Nanobody substitutions at the surface of a PadR family regulator

A single phenylalanine, set in a helix with several arginines for company, marks the site studied here on a bacterial PadR family transcriptional regulator. The binder is a nanobody. Nothing was measured: every structure and outcome comes from a computational prediction.

Target sequence: MRRSAGYVCYEHCHSAMAKETLGEFEHQLLLAILRLGGEAYSVSLVLELEERTGREIAQAAVFIALRRLESKGLLTSRLDEHAIEETGRVRRYFKPTPEAMRRLKETRRALVRLWEGLDLARDEAS

Starting nanobody: EVQLVESGGGLVQPGGSLRLSCAASGRMSEIPGIAWYRQAPGKGRELVAGINDDGGKNYADSVKGRFTISRDNAKNTLYLQMNSLRPEDTAVYYCAATRFSYLGYLEEGAPGTDYWGQGTLVTVSS

The two are predicted to dock like this:
């Protein structure tokens, strides 16, 4: 077990870590979907992210990231075919998959463990 | 930039057929999908049929089985074969393209410019 875990795990762990991790923006976007009730469309996510972070968020960045998360199996979507009267456009609603929820929990847990024992105010005193 | 020019509209009796053409020119690498929309008097614009670069097709329920969308990539031309025409098919038909359309739907929040032709009138009347 130990010999097998040591060598194979090293290569397997590198591959699994790449699949297990969320990028910072992906993480924020998944959290924003959850804050909006678990299902959201791109324009509402731009507004939620801007409100929560106080930063301007590019609509294009959100749109593209949602597509990437869906292609990774982290979101599912449904198209609301009722066109918006002013623009003629339709909304696509995105919902996290169980795999996305699992990755969120793992990412949060890793960050909590990395924060344990840190006090950034103490760095100023040193 | 992309330019779209429709042709082939006209007056036809119920049960008749028409073939619409949409000639596309310009930077075609920016439009992975292209579609036919229509707008009847007093109504909003609705998707009729769309086609992606990979050949995936979509039809509105009201035209399924009667209309056929096709694309000639060598000529950069989109076609709509309309059979078994009904008075409710009377509308101005538009060719539309955007960088991020999916099977013809124009999604809210998508980056880039939408391209529309001038429209071609189809009248189905006895």

Numbering runs sequentially along each chain and follows no antibody scheme. At the start, the nanobody engages the target through its CDR3 loop. Its Phe100, Ala110 and Pro111 gather around the target's Phe63, while its Glu107, Glu108 and Asp114 pair with target arginines. Each round makes one substitution in the incumbent, the best design so far.

1. L106G removes the side chain of CDR3's Leu106, whose backbone hydrogen-bonds to that of the target's Val90. Should L106G be adopted, the target is predicted to be held far more weakly. The variant cannot be placed with confidence, and leucine stays. Glycine could make the same bond, but its flexibility may loosen the loop that presents it.

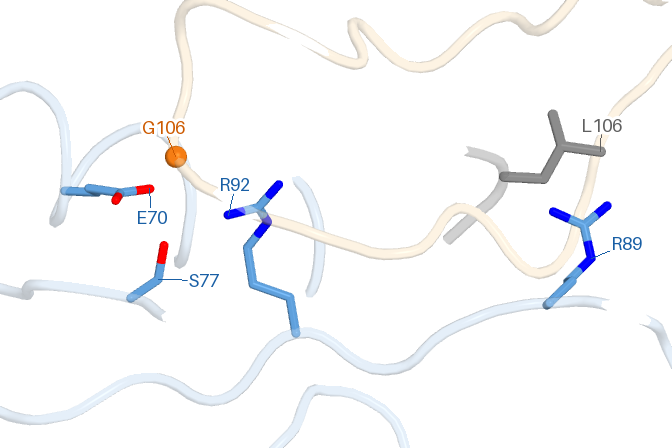
L106G is overlaid on the earlier pose near target Arg89 and Arg92, with the old side chain gray, the new residue orange and target residues blue. Here and below, any dashes link polar atoms that lie close in one sampled model; the text counts only contacts that most of the models share.

2. A110V adds two methyl groups to CDR3's Ala110, which rests against the target's Phe63. The A110V variant is predicted to bind far worse. No reliable arrangement of the complex emerges, perhaps because the space beside the ring is too tight for a branched side chain.

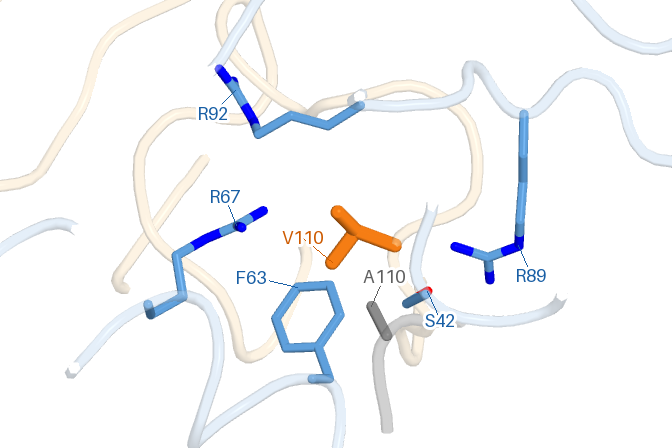
A110V is overlaid on the earlier pose near target Phe63, Arg67 and Arg89.

3. A110M puts a long, flexible side chain at the same contact with target Phe63. Modeling suggests that, upon A110M, the binder loses much of its affinity. Its position on the target is uncertain. Since methionine is unbranched, size now seems a likelier obstacle than branching.

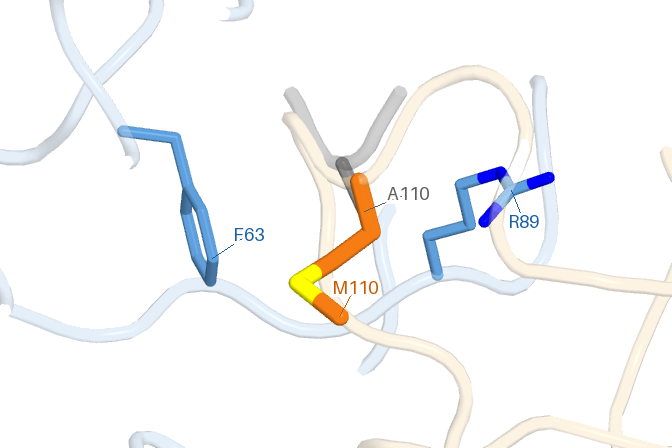
A110M is shown with target Phe63 and Arg89.

4. I31L exchanges CDR1's Ile31, which has no lasting target contact, for its isomer. The substitution enhances predicted affinity, and this variant becomes the incumbent. Leu31 makes no steady contact either, but the nanobody shifts. Its framework residues Arg45 and Leu47 gain backbone-to-backbone hydrogen bonds with target Ala83 and Glu81, respectively, although its Asp61 approaches the like-charged Glu81. The binder's Glu107 stops packing against target Leu79, and its Pro111 leaves target Phe63. The added bonds may account for the gain, but the contacts do not explain how Leu31 brings them about.

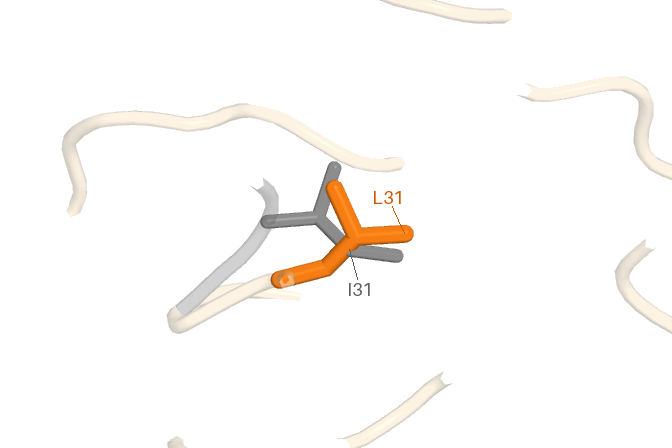
I31L is shown with the old binder overlaid on the new pose and no target residue near enough to draw.

5. A110E introduces a charge at the binder's Ala110, which now touches target Phe63 and hydrogen-bonds through its backbone to target Arg89. Assuming the binder acquires A110E, the complex is expected to be far less stable. Glu110 still meets Phe63, but the Arg89 bond disappears, as does packing between the binder's Tyr102 and Phe63. Valine, methionine and glutamate are all larger than alanine, which points to a lack of room.

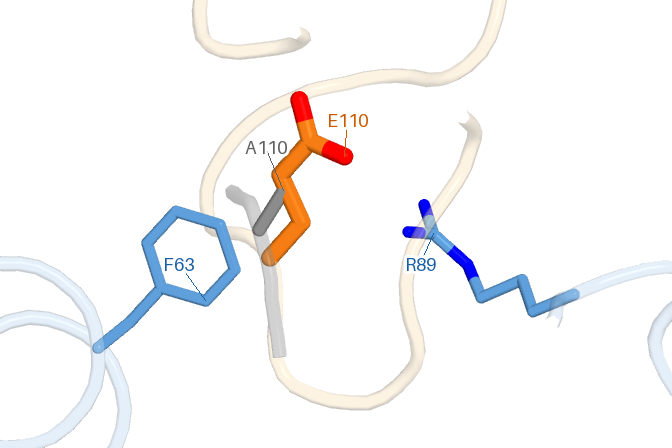
A110E is shown beside target Phe63 and Arg89.

6. E107Y replaces CDR3's Glu107, which forms salt bridges with the target's Arg67 and Arg92, lies against its Phe63 and Arg92, and makes a backbone hydrogen bond to its Arg89. In terms of predicted binding, E107Y is a long step backward from the incumbent. No dependable binding mode results. A bulky, neutral ring probably cannot stand in for a carboxylate between two positive charges.

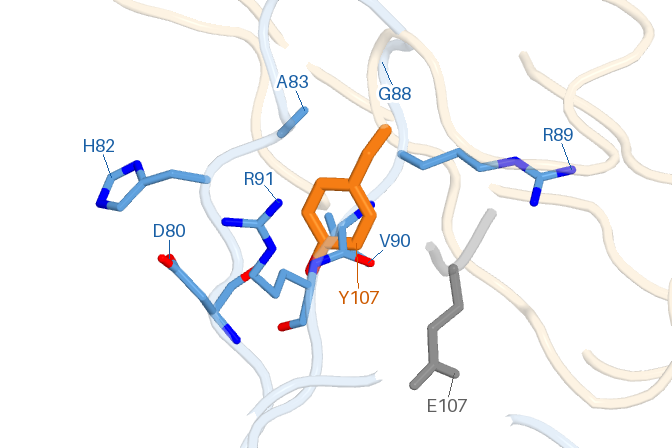
E107Y is overlaid on the earlier pose near target Arg89, Val90 and Arg91.

7. G112E gives an acidic side chain to CDR3's Gly112, whose backbone hydrogen-bonds to target Arg89. Should G112E be adopted, the target is expected to be held much more weakly. The modeled complex is too uncertain to interpret. Although an acid near arginine looks attractive, the loop may need glycine's small size or unusual backbone angles.

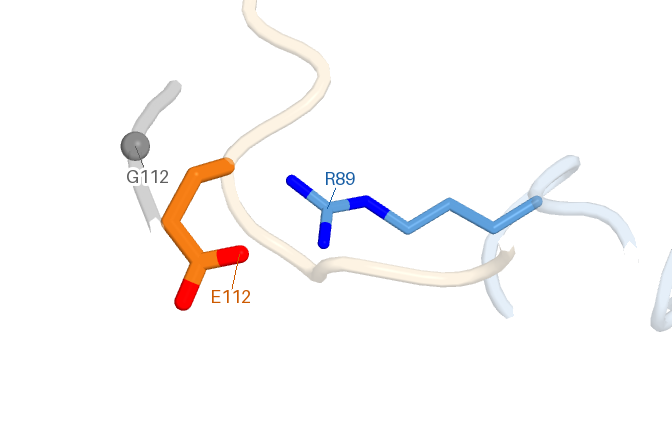
G112E is overlaid on the earlier pose beside target Arg89.

8. P32D changes CDR1's Pro32, which makes no consistent contact with the target. The P32D variant is predicted to bind worse. Asp32 has no steady partner either, so the contacts offer no explanation. Proline's rigidity may help shape CDR1.

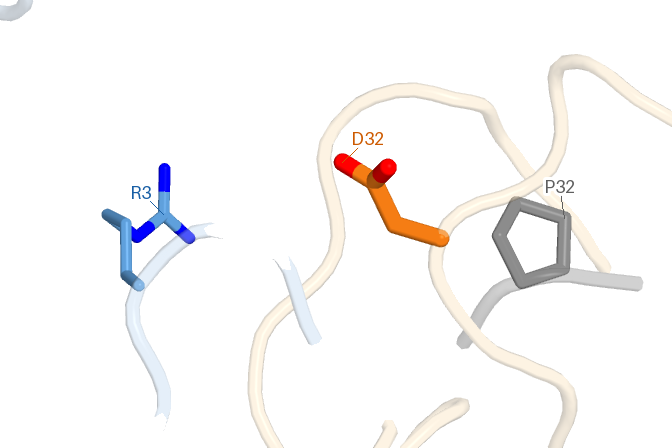
P32D is shown with target Arg3.

9. L106F places an aromatic ring at the binder's Leu106, which now leans on target Arg89 as well as bonding to the backbone of target Val90. Modeling suggests that, upon L106F, the binder loses affinity. Phe106 keeps the backbone bond but gives up the Arg89 packing. The binder's Tyr102 and Glu107 also come away from target Phe63, while Glu107 regains target Leu79. The larger ring seems to disturb how neighboring residues sit.

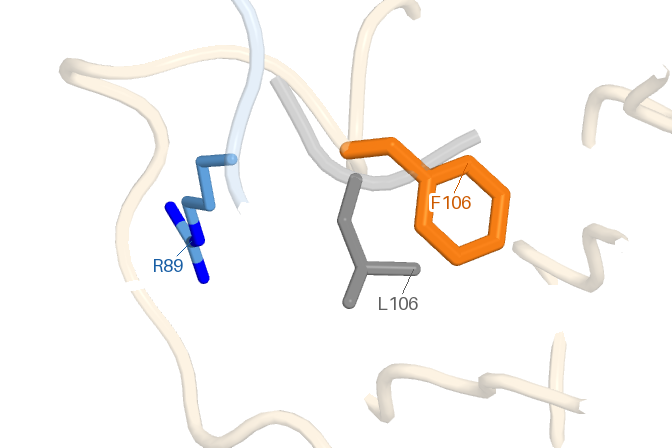
L106F is shown next to target Arg89.

10. G109V adds a branched side chain to CDR3's Gly109, which only grazes the target's Ser42, Gln59, Ala60, Phe63 and Arg89. The substitution sharply reduces predicted affinity. The variant finds no convincing seat on the target. Light contacts around a glycine can signal a narrow passage, and valine probably does not fit.

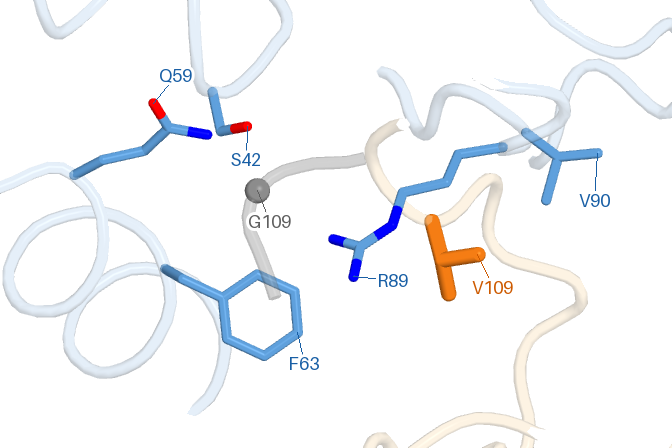
G109V is overlaid on the earlier pose among target Ser42, Gln59, Phe63 and Arg89.

11. G112W installs tryptophan at the binder's Gly112, a backbone partner of target Arg89. Assuming the binder acquires G112W, the complex is predicted to be much less stable. Its geometry is unresolved. Since an acid and an aromatic both fare badly here, losing glycine is the likely common cause.

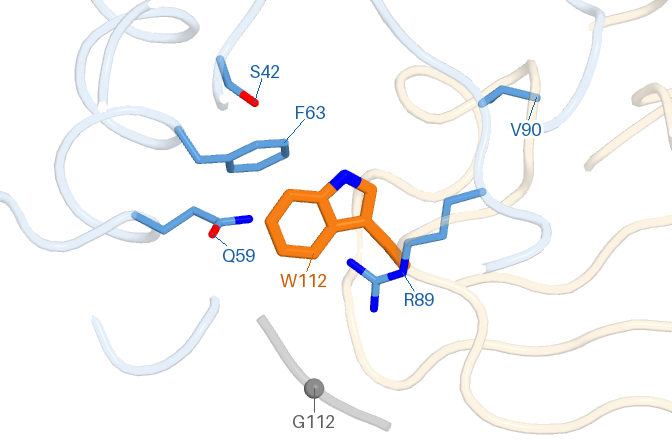
G112W is overlaid on the earlier pose near target Gln59, Phe63 and Arg89.

12. E107I puts a hydrocarbon side chain where the binder's Glu107 bridges target Arg67 and Arg92. For computed binding, E107I is a major step back from the incumbent. There is no trustworthy pose to inspect. As with tyrosine, the missing negative charge is a plausible reason.

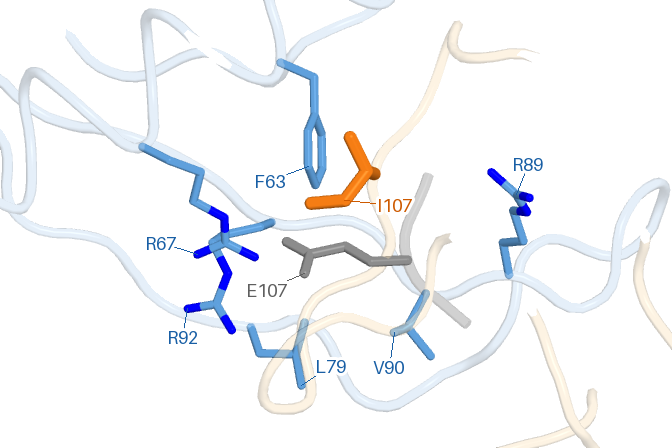
E107I is overlaid on the earlier pose among target Phe63, Arg67 and Arg92.

13. F100W enlarges CDR3's Phe100, which has no steady target contact in the incumbent. Should F100W be adopted, the target is predicted to be held more weakly. Trp100 settles against target Phe63 and Ile64, and the nanobody moves. Its Tyr105 gains packing and a hydrogen bond with target Glu81, its Glu107 reaches target Leu79, and its Asp61 withdraws from Glu81. However, both framework backbone bonds from round 4 vanish, which may outweigh these gains.

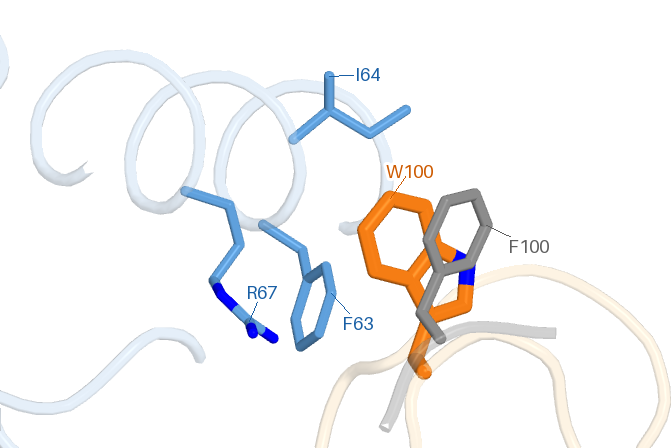
F100W is shown with target Phe63, Ile64 and Arg67, the old binder overlaid on the new pose.

14. L103Y substitutes tyrosine for CDR3's Leu103, which just brushes target Arg67 and Arg92. The L103Y variant is predicted to bind better and becomes the incumbent. Tyr103 lies against both arginines. An aromatic face suits their flat, positively charged ends, which probably turns a marginal contact into a useful one.

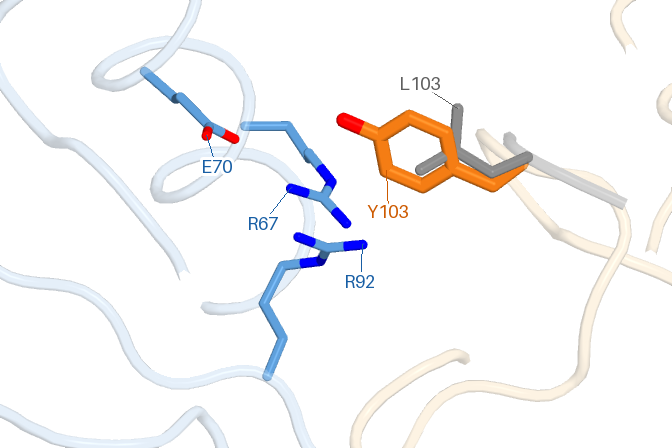
L103Y is shown with target Arg67, Glu70 and Arg92.

15. L106E brings an acid to the binder's Leu106, still resting on target Arg89 and bonded to the backbone of target Val90. Modeling suggests that, upon L106E, the binder loses a great deal of affinity, so leucine is kept. The variant has no well-defined placement. Taken with glycine and phenylalanine, this suggests that the position prefers a medium-sized aliphatic side chain despite the nearby charge.

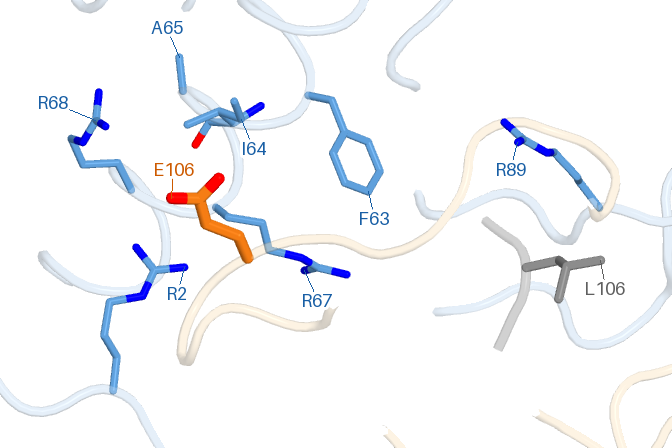
L106E is overlaid on the earlier pose with target Phe63, Arg67 and Arg89.

The best design overall is I31L/L103Y, predicted to bind far better than the start, with a confidently modeled interface.

Final nanobody: EVQLVESGGGLVQPGGSLRLSCAASGRMSELPGIAWYRQAPGKGRELVAGINDDGGKNYADSVKGRFTISRDNAKNTLYLQMNSLRPEDTAVYYCAATRFSYYGYLEEGAPGTDYWGQGTLVTVSS

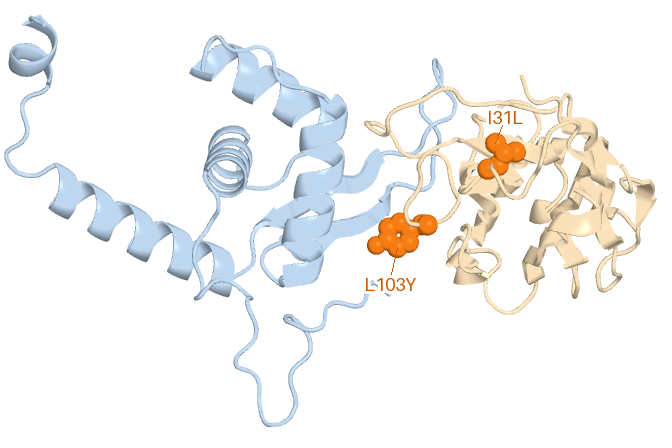
The final complex is shown with the target pale blue, the binder pale orange and the I31L/L103Y side chains as orange spheres.

The predictions favor a CDR3 that meets this target with aromatic rings and well-placed acids. The binder's Phe100 and Tyr102 cover target Phe63, its Tyr103 lies against target Arg67 and Arg92, and its Tyr105 rests on target Leu79 and Val90. Its Glu107, Glu108 and Asp114 form salt bridges with target Arg92, Arg91 and Arg89, respectively, though only Glu107 among these acids is tested by substitution. Backbone hydrogen bonds from the binder's Arg45, Leu47 and Leu106 secure the target loop running from Glu81 to Val90.

The predictions also favor leucine at binder positions 31 and 106, proline at 32, and the small residues Gly109, Ala110 and Gly112. They disfavor enlarging those small residues, removing the charge at 107, adding an acid merely because an arginine is near, and gaining local packing at the expense of the framework's backbone bonds.